Engineer: The target is a DUF6455 family protein from Paracoccaceae: MIGLTRLDRHATLVGRMAETTGIDMADALVTGRLSGPSLRGAVLRCCGCDKAEACQGWLDAQERGRQERQAGAAPATAPDYCRNRDLMARLRP

The starting nanobody, numbered sequentially along its chain, is: QVQLVESGGGLVQAGGSLRLSCAASGFIFILNAMYWYRQAPGKEREWVAAILILFDITEYADSVKGRFTISRDNAKNTVYLQMNSLKPEDTAVYYCYVPLYGDYWGQGTQVTVSA

A model of the two together, with the target as the first chain:
Amino acid sequence: MIGLTRLDRHATLVGRMAETTGIDMADALVTGRLSGPSLRGAVLRCCGCDKAEACQGWLDAQERGRQERQAGAAPATAPDYCRNRDLMARLRP
Amino acid sequence: QVQLVESGGGLVQAGGSLRLSCAASGFIFILNAMYWYRQAPGKEREWVAAILILFDITEYADSVKGRFTISRDNAKNTVYLQMNSLKPEDTAVYYCYVPLYGDYWGQGTQVTVSA
Repeated sequence: MIGLTRLDRHATLVGRMAETTGIDMADALVTGRLSGPSLRGAVLRCCGCDKAEACQGWLDAQERGRQERQAGAAPATAPDYCRNRDLMARLRP
Repeated sequence: QVQLVESGGGLVQAGGSLRLSCAASGFIFILNAMYWYRQAPGKEREWVAAILILFDITEYADSVKGRFTISRDNAKNTVYLQMNSLKPEDTAVYYCYVPLYGDYWGQGTQVTVSA
């Protein structure tokens, strides 16, 4: 069953991508800039991505680099392969 | 600062119903799976039900299928366990759980089903 585990993994990747690219997802949800249906769509698009391992590696590297950079540096831009690249760009403040 | 607080436990006769609540805070509720577990005296903690909150996708242990329903209220950051057709063997402390860093558990709520 494509079940809870696969969807949960990709919901986590979507959340990590949002954080890494400078999006406050909690605020976007509360203010209505990101709807429940749109977030479900983002997770399903992520499930269709065949680059989950590359995505995890990129996210890990961005987190490591962020810990080494001073505050105020511009957030990363989502990789070209990310199916949610445009969504992340639209949600940036 | 993750907090999970269960409520709704109590004493009920066999065949009765109870609804448990788990109020959650300290994390983005909608992006997580949350779980109900239970532990009877002298037994190991066992999984009961799971929900992937964003999708309202649910899974159940075989022993409770058809009798228990897990659900959520996104506005209240709360997960529920509706327990129907209760049996004495459902007697346990019920815990909610979220598998974030650190594996966060609630304090538990006692459910006692009398014959």

Analyst: Every structure and every effect on binding here is a computational prediction, not a measurement.

Engineer: The first trial is L31P, in the binder's CDR1. What does the leucine touch, and how does proline fare?

Analyst: L31 rests against the target's A11, M25 and L39. Proline brings a large predicted loss, with no reliable docking. It probably lacks leucine's reach and may distort the loop.

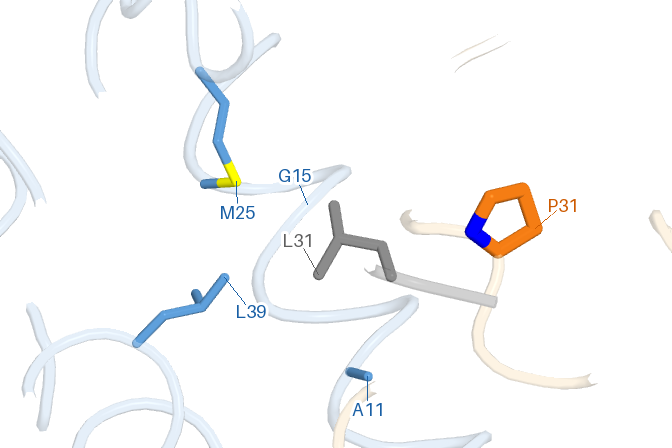
L31P overlaid on the parent's pose near target A11, G15, M25 and L39, with the old side chain gray, the new one orange and target residues blue. Throughout, dashed lines are the polar contacts of just the one model drawn; some don't hold up in repeat predictions, and the text doesn't count them.

Engineer: What about L31T, facing the same three residues?

Analyst: Another large predicted loss, and the binder's placement is uncertain. Threonine is shorter and more polar, which plausibly suits this greasy patch poorly.

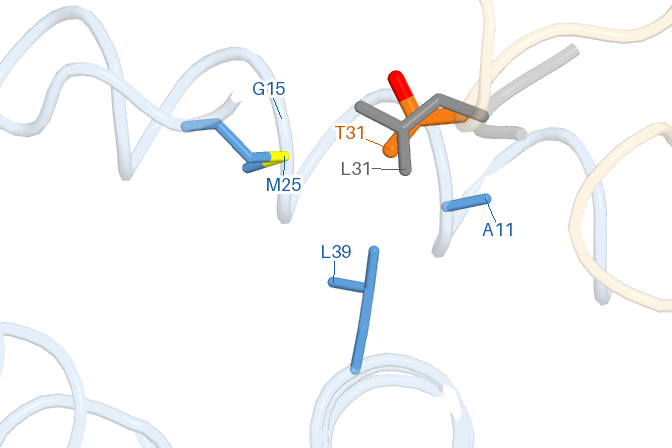
L31T beside target A11, G15, M25 and L39.

Engineer: And I51R, in CDR2?

Analyst: I51 only grazes the target's L4. The predicted loss is large, leaving no dependable pose. So faint a contact doesn't explain that, though arginine may disturb the loop's own packing.

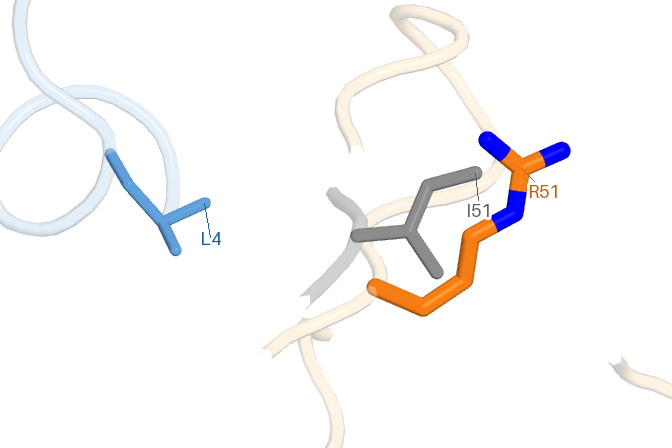
I51R beside target L4.

Engineer: Next, L31Y together with I57V?

Analyst: L31 has its hydrophobic patch, and I57 in CDR2 brushes the target's L4 and L7. The pair gives a large predicted loss and no trustworthy complex. Tyrosine may be too bulky, but the two effects can't be separated.

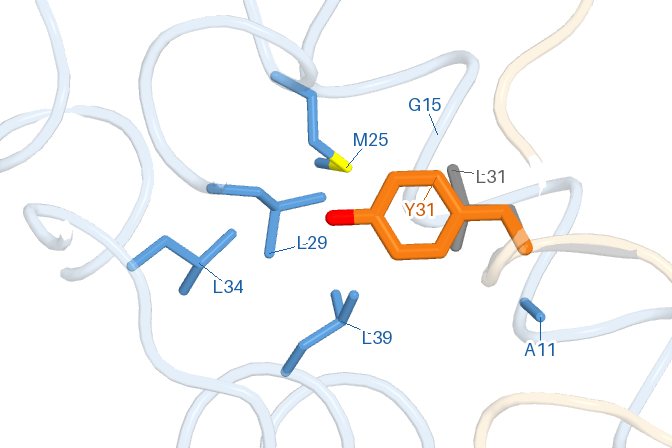
L31Y overlaid on the parent's pose near target A11, M25 and L39.

Engineer: How does L52F do?

Analyst: L52, in CDR2, lies against the target's L4, L7 and D8. This is a predicted gain, so F52 enters the parent sequence. The ring keeps those contacts and reaches A11, probably covering more of the helix. The binder's Y35 now meets L4 and hydrogen-bonds to D8, and its Y101 bonds to E19, although L31 loses target M25 and L54 loses target V43.

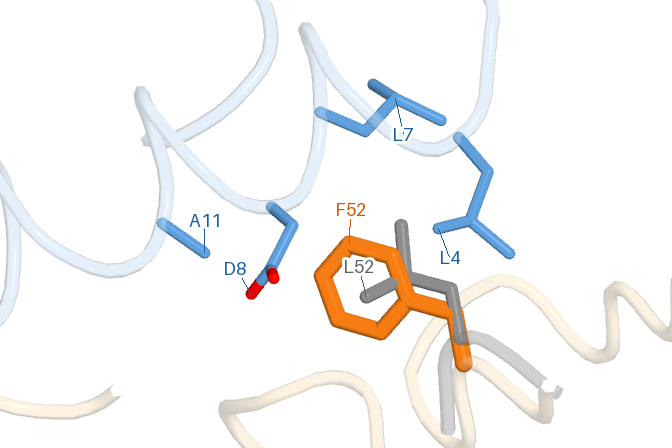
L52F among target L4, L7, D8 and A11.

Engineer: With that parent, what about I57D?

Analyst: I57 now sits against the target's L4. Aspartate causes a large predicted loss, with no settled pose. A charge beside that leucine is probably costly.

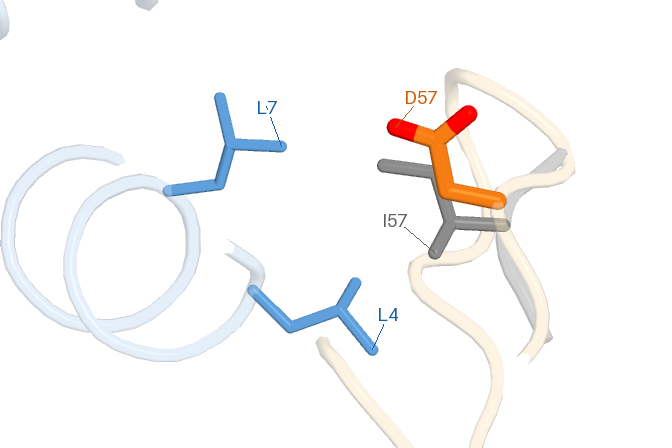
I57D beside target L4 and L7.

Engineer: Then F55L with Y101R?

Analyst: F55, in CDR2, touches the target's L7, R40, V43 and L44. Y101, in CDR3, leans on R16 and hydrogen-bonds to E19 and the G15 backbone. The result is a predicted gain, and both changes carry forward.

L55 keeps only L7 and R40, while R101 forms a salt bridge with target E63 despite lying near the positive R16. The binder's I30, L31 and L54 pick up L39, M25 and V43 respectively, while Y35 loses its D8 bond and I57 leaves L4. The salt bridge may help, but neither change is tested alone.

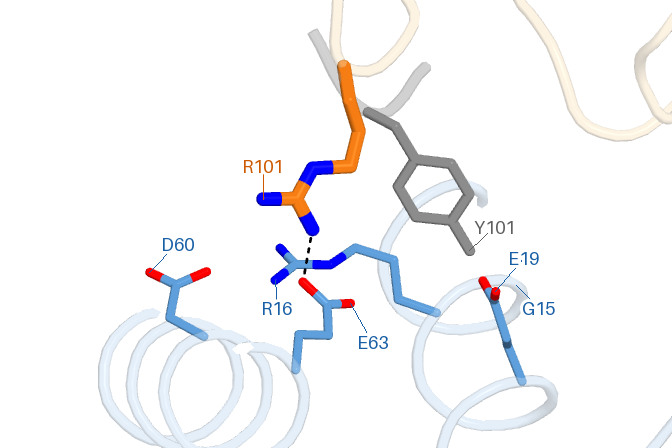
Y101R near target G15, R16, E19 and E63.

Engineer: What happens with F52R?

Analyst: F52 covers the target's L4, L7, D8 and A11. Replacing it yields a large predicted loss. Arginine keeps L4 and L7 and makes a salt bridge with D8, but gives up A11. Although I57 regains L4, CDR1 loosens: I30 leaves L39, L31 leaves A11, and A33 loses its backbone hydrogen bond to D8. Here the salt bridge apparently fails to make up for that.

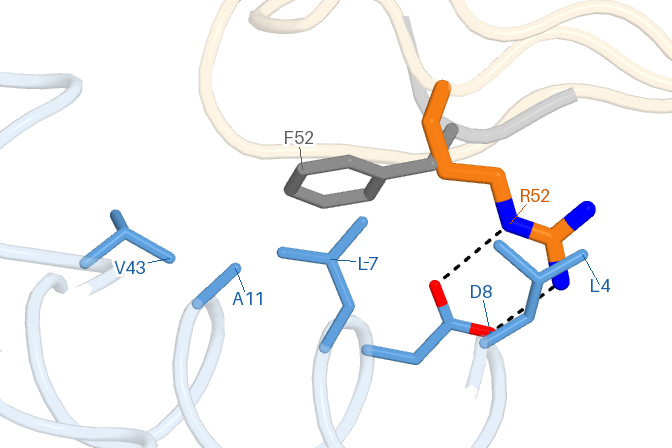
F52R among target L4, L7, D8 and A11.

Engineer: And I57D on the current parent?

Analyst: Here I57 touches the target's L7. Again the predicted loss is large. Aspartate still meets L7, and the binder's F52 adds V43, so lost contacts aren't the explanation. Placing a carboxylate against a nonpolar surface is the likelier cost.

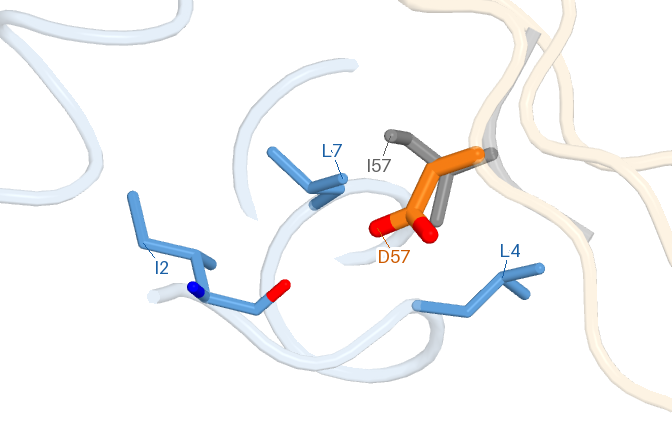
I57D near target I2, L4 and L7.

Engineer: How about I28L, A33V, F52R and L55F together?

Analyst: In CDR1, I28 touches the target's M25, and A33 contacts D8, also through a backbone hydrogen bond. F52 covers L4, L7, D8 and A11, and L55 meets L7 and R40. The combination earns a predicted gain and becomes the parent sequence.

L28 spans M25 and A26, and V33 touches D8 without the hydrogen bond. R52 lies on L4 and forms a salt bridge with D8, while F55 recovers V43 and L44. The binder's L54 adds a backbone hydrogen bond to R40, and I57 moves from L7 to L4.

Engineer: Why would R52 be acceptable now?

Analyst: Perhaps the restored ring at 55 supplies packing that arginine cannot. Its effect seems to depend on its neighbours, and no single change can take the credit.

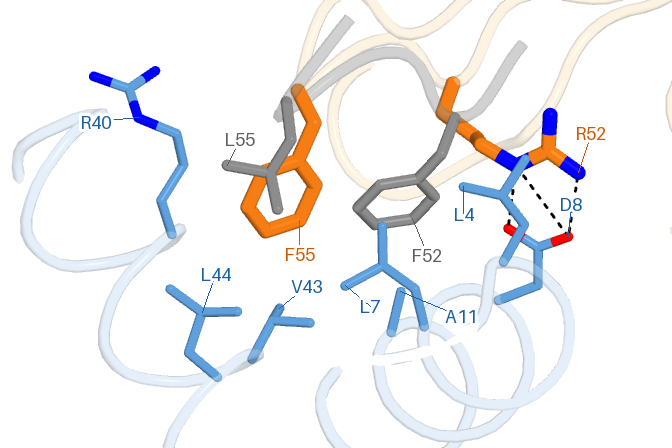
F52R and L55F near target L4, L7, D8, R40, V43 and L44.

Engineer: What does L31F do in this setting?

Analyst: L31 now rests only on the target's L39. Phenylalanine produces a large predicted loss. It touches more, reaching V14, G15, M25 and L39, but the binder's L54 loses its backbone bond to R40. The ring may wedge the neighbouring loop out of place.

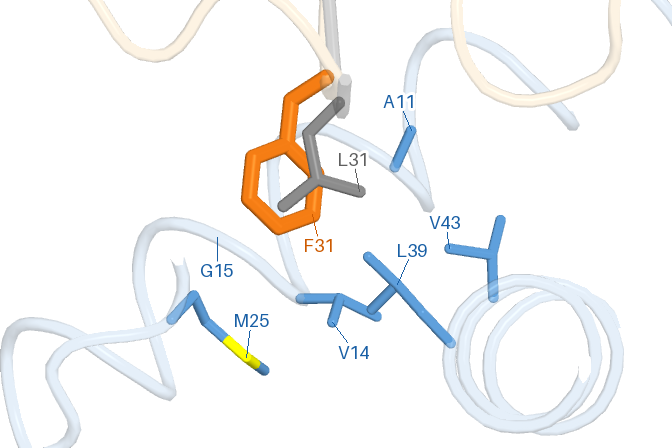
L31F among target V14, G15, M25 and L39.

Engineer: And L54H?

Analyst: L54, in CDR2, nestles against the target's L39, R40 and V43, with that backbone bond to R40. A large predicted loss follows, without a credible pose. A polar ring probably fits poorly between the two hydrophobic side chains.

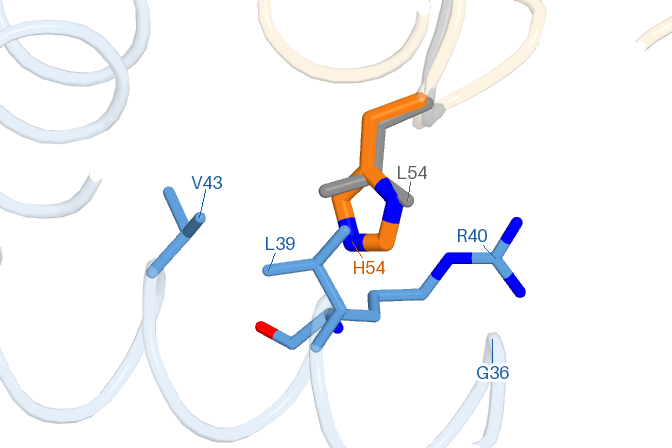
L54H near target G36, L39, R40 and V43.

Engineer: What about I30L, L31M, L54N and E59D?

Analyst: I30 skims the target's L29 and L39, L31 meets L39, L54 holds L39, R40 and V43, and E59 touches L4. Together they give a large predicted loss and no convincing placement. Polar asparagine at 54 is one suspect, but any of the changes could contribute.

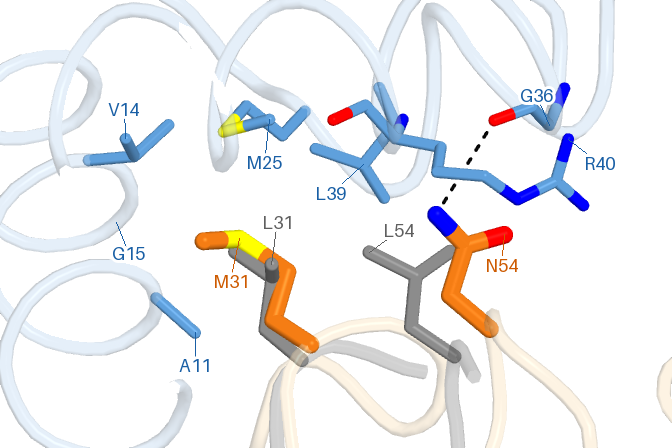
L31M and L54N near target A11, M25, L39 and R40.

Engineer: And I30L, L31Y, R52T and F55W?

Analyst: I30 and L31 sit by the target's L39, R52 touches L4 and pairs with D8, and F55 spans L7, R40, V43 and L44. This set shows a large predicted loss, with the docking unresolved. Threonine cannot make the salt bridge and the bigger rings may crowd the surface, though the cause isn't isolated.

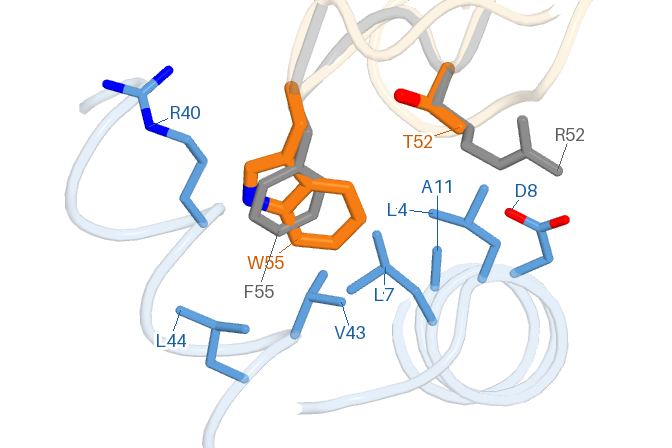
F55W and R52T overlaid on the parent's pose near target L4, L7, D8, R40, V43 and L44.

Engineer: How do L31Q and L54V fare?

Analyst: Both leucines touch the target's L39, and L54 also holds R40 and V43. The outcome is a large predicted loss. V54 keeps the leucine's contacts, but Q31 merely brushes T12 and the binder shifts. Its F29 reaches A26 and L29 and its I30 reaches G15, while L28 leaves M25 and A26 and I57 leaves L4. Losing a hydrophobic anchor at 31 could explain the slide, although valine may share the blame.

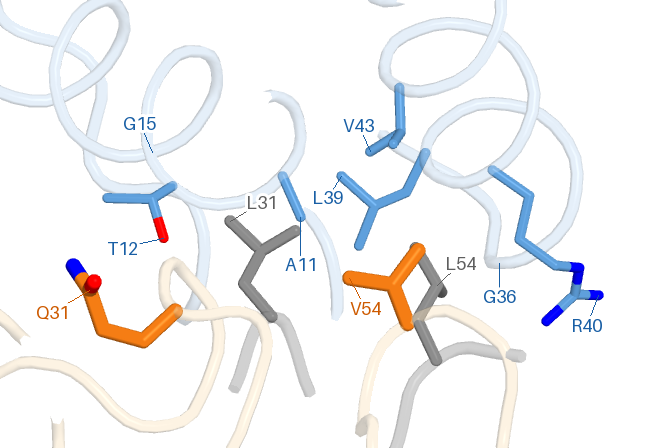
L54V and L31Q near target T12, L39, R40 and V43.

Engineer: What about L28Y, I30V, L54N and I57M?

Analyst: L28 lies on the target's M25 and A26, I30 grazes L29 and L39, L54 holds L39, R40 and V43, and I57 touches L4. The predicted loss is large, and no reliable complex emerges. Position 54 again turns polar, but the accompanying changes leave the cause open.

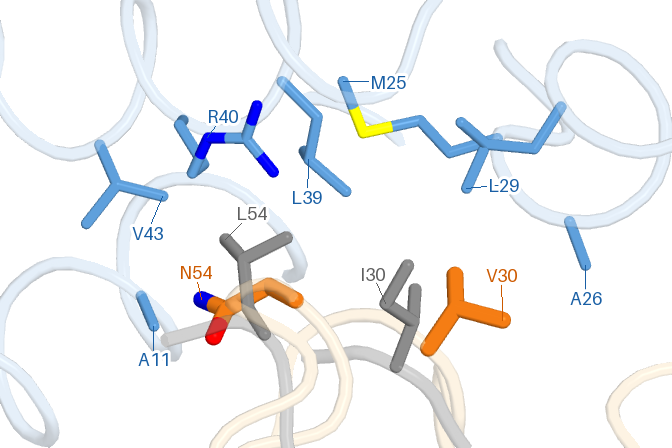
L54N and I30V near target L29, L39, R40 and V43.

Engineer: Which design comes out best overall?

Analyst: The one from the tenth trial, which differs from the start by I28L, A33V, L52R and Y101R. It shows a large predicted gain over the start, with moderate confidence in the modelled interface.

Its sequence is: QVQLVESGGGLVQAGGSLRLSCAASGFLFILNVMYWYRQAPGKEREWVAAIRILFDITEYADSVKGRFTISRDNAKNTVYLQMNSLKPEDTAVYYCYVPLRGDYWGQGTQVTVSA

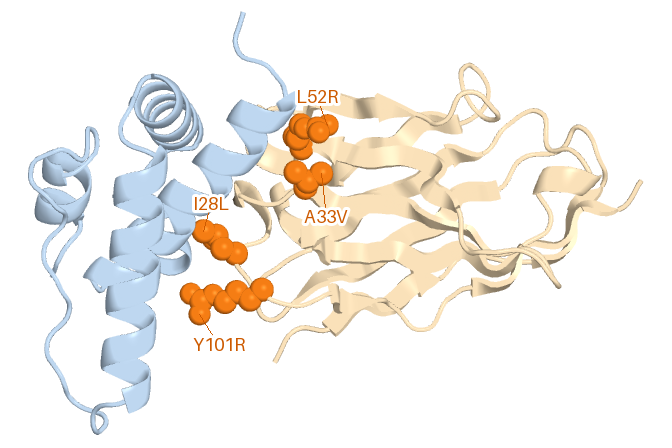
The final complex, with the target pale blue, the binder pale orange and side chains that differ from the start as orange spheres.

Engineer: So what does this target want from a binder?

Analyst: The predictions favor hydrophobic cover for its helices, with charges placed beside opposite charges. Binder leucines at 31 and 54 meet target L39, and every variant replacing either fares worse. F55 spans L7, R40, V43 and L44, though leucine there also features in a predicted gain. L28 covers M25 and A26, V33 meets D8, and I57 and E59 flank L4.

Arginine at 101 pairs with target E63. Position 52 favors phenylalanine over leucine, while arginine, paired with D8, does well only alongside other changes. The predictions argue against proline, threonine or an aromatic ring at 31, histidine at 54, arginine at 51 and aspartate at 57. An extra contact or salt bridge may not pay if it loosens the neighbouring loop.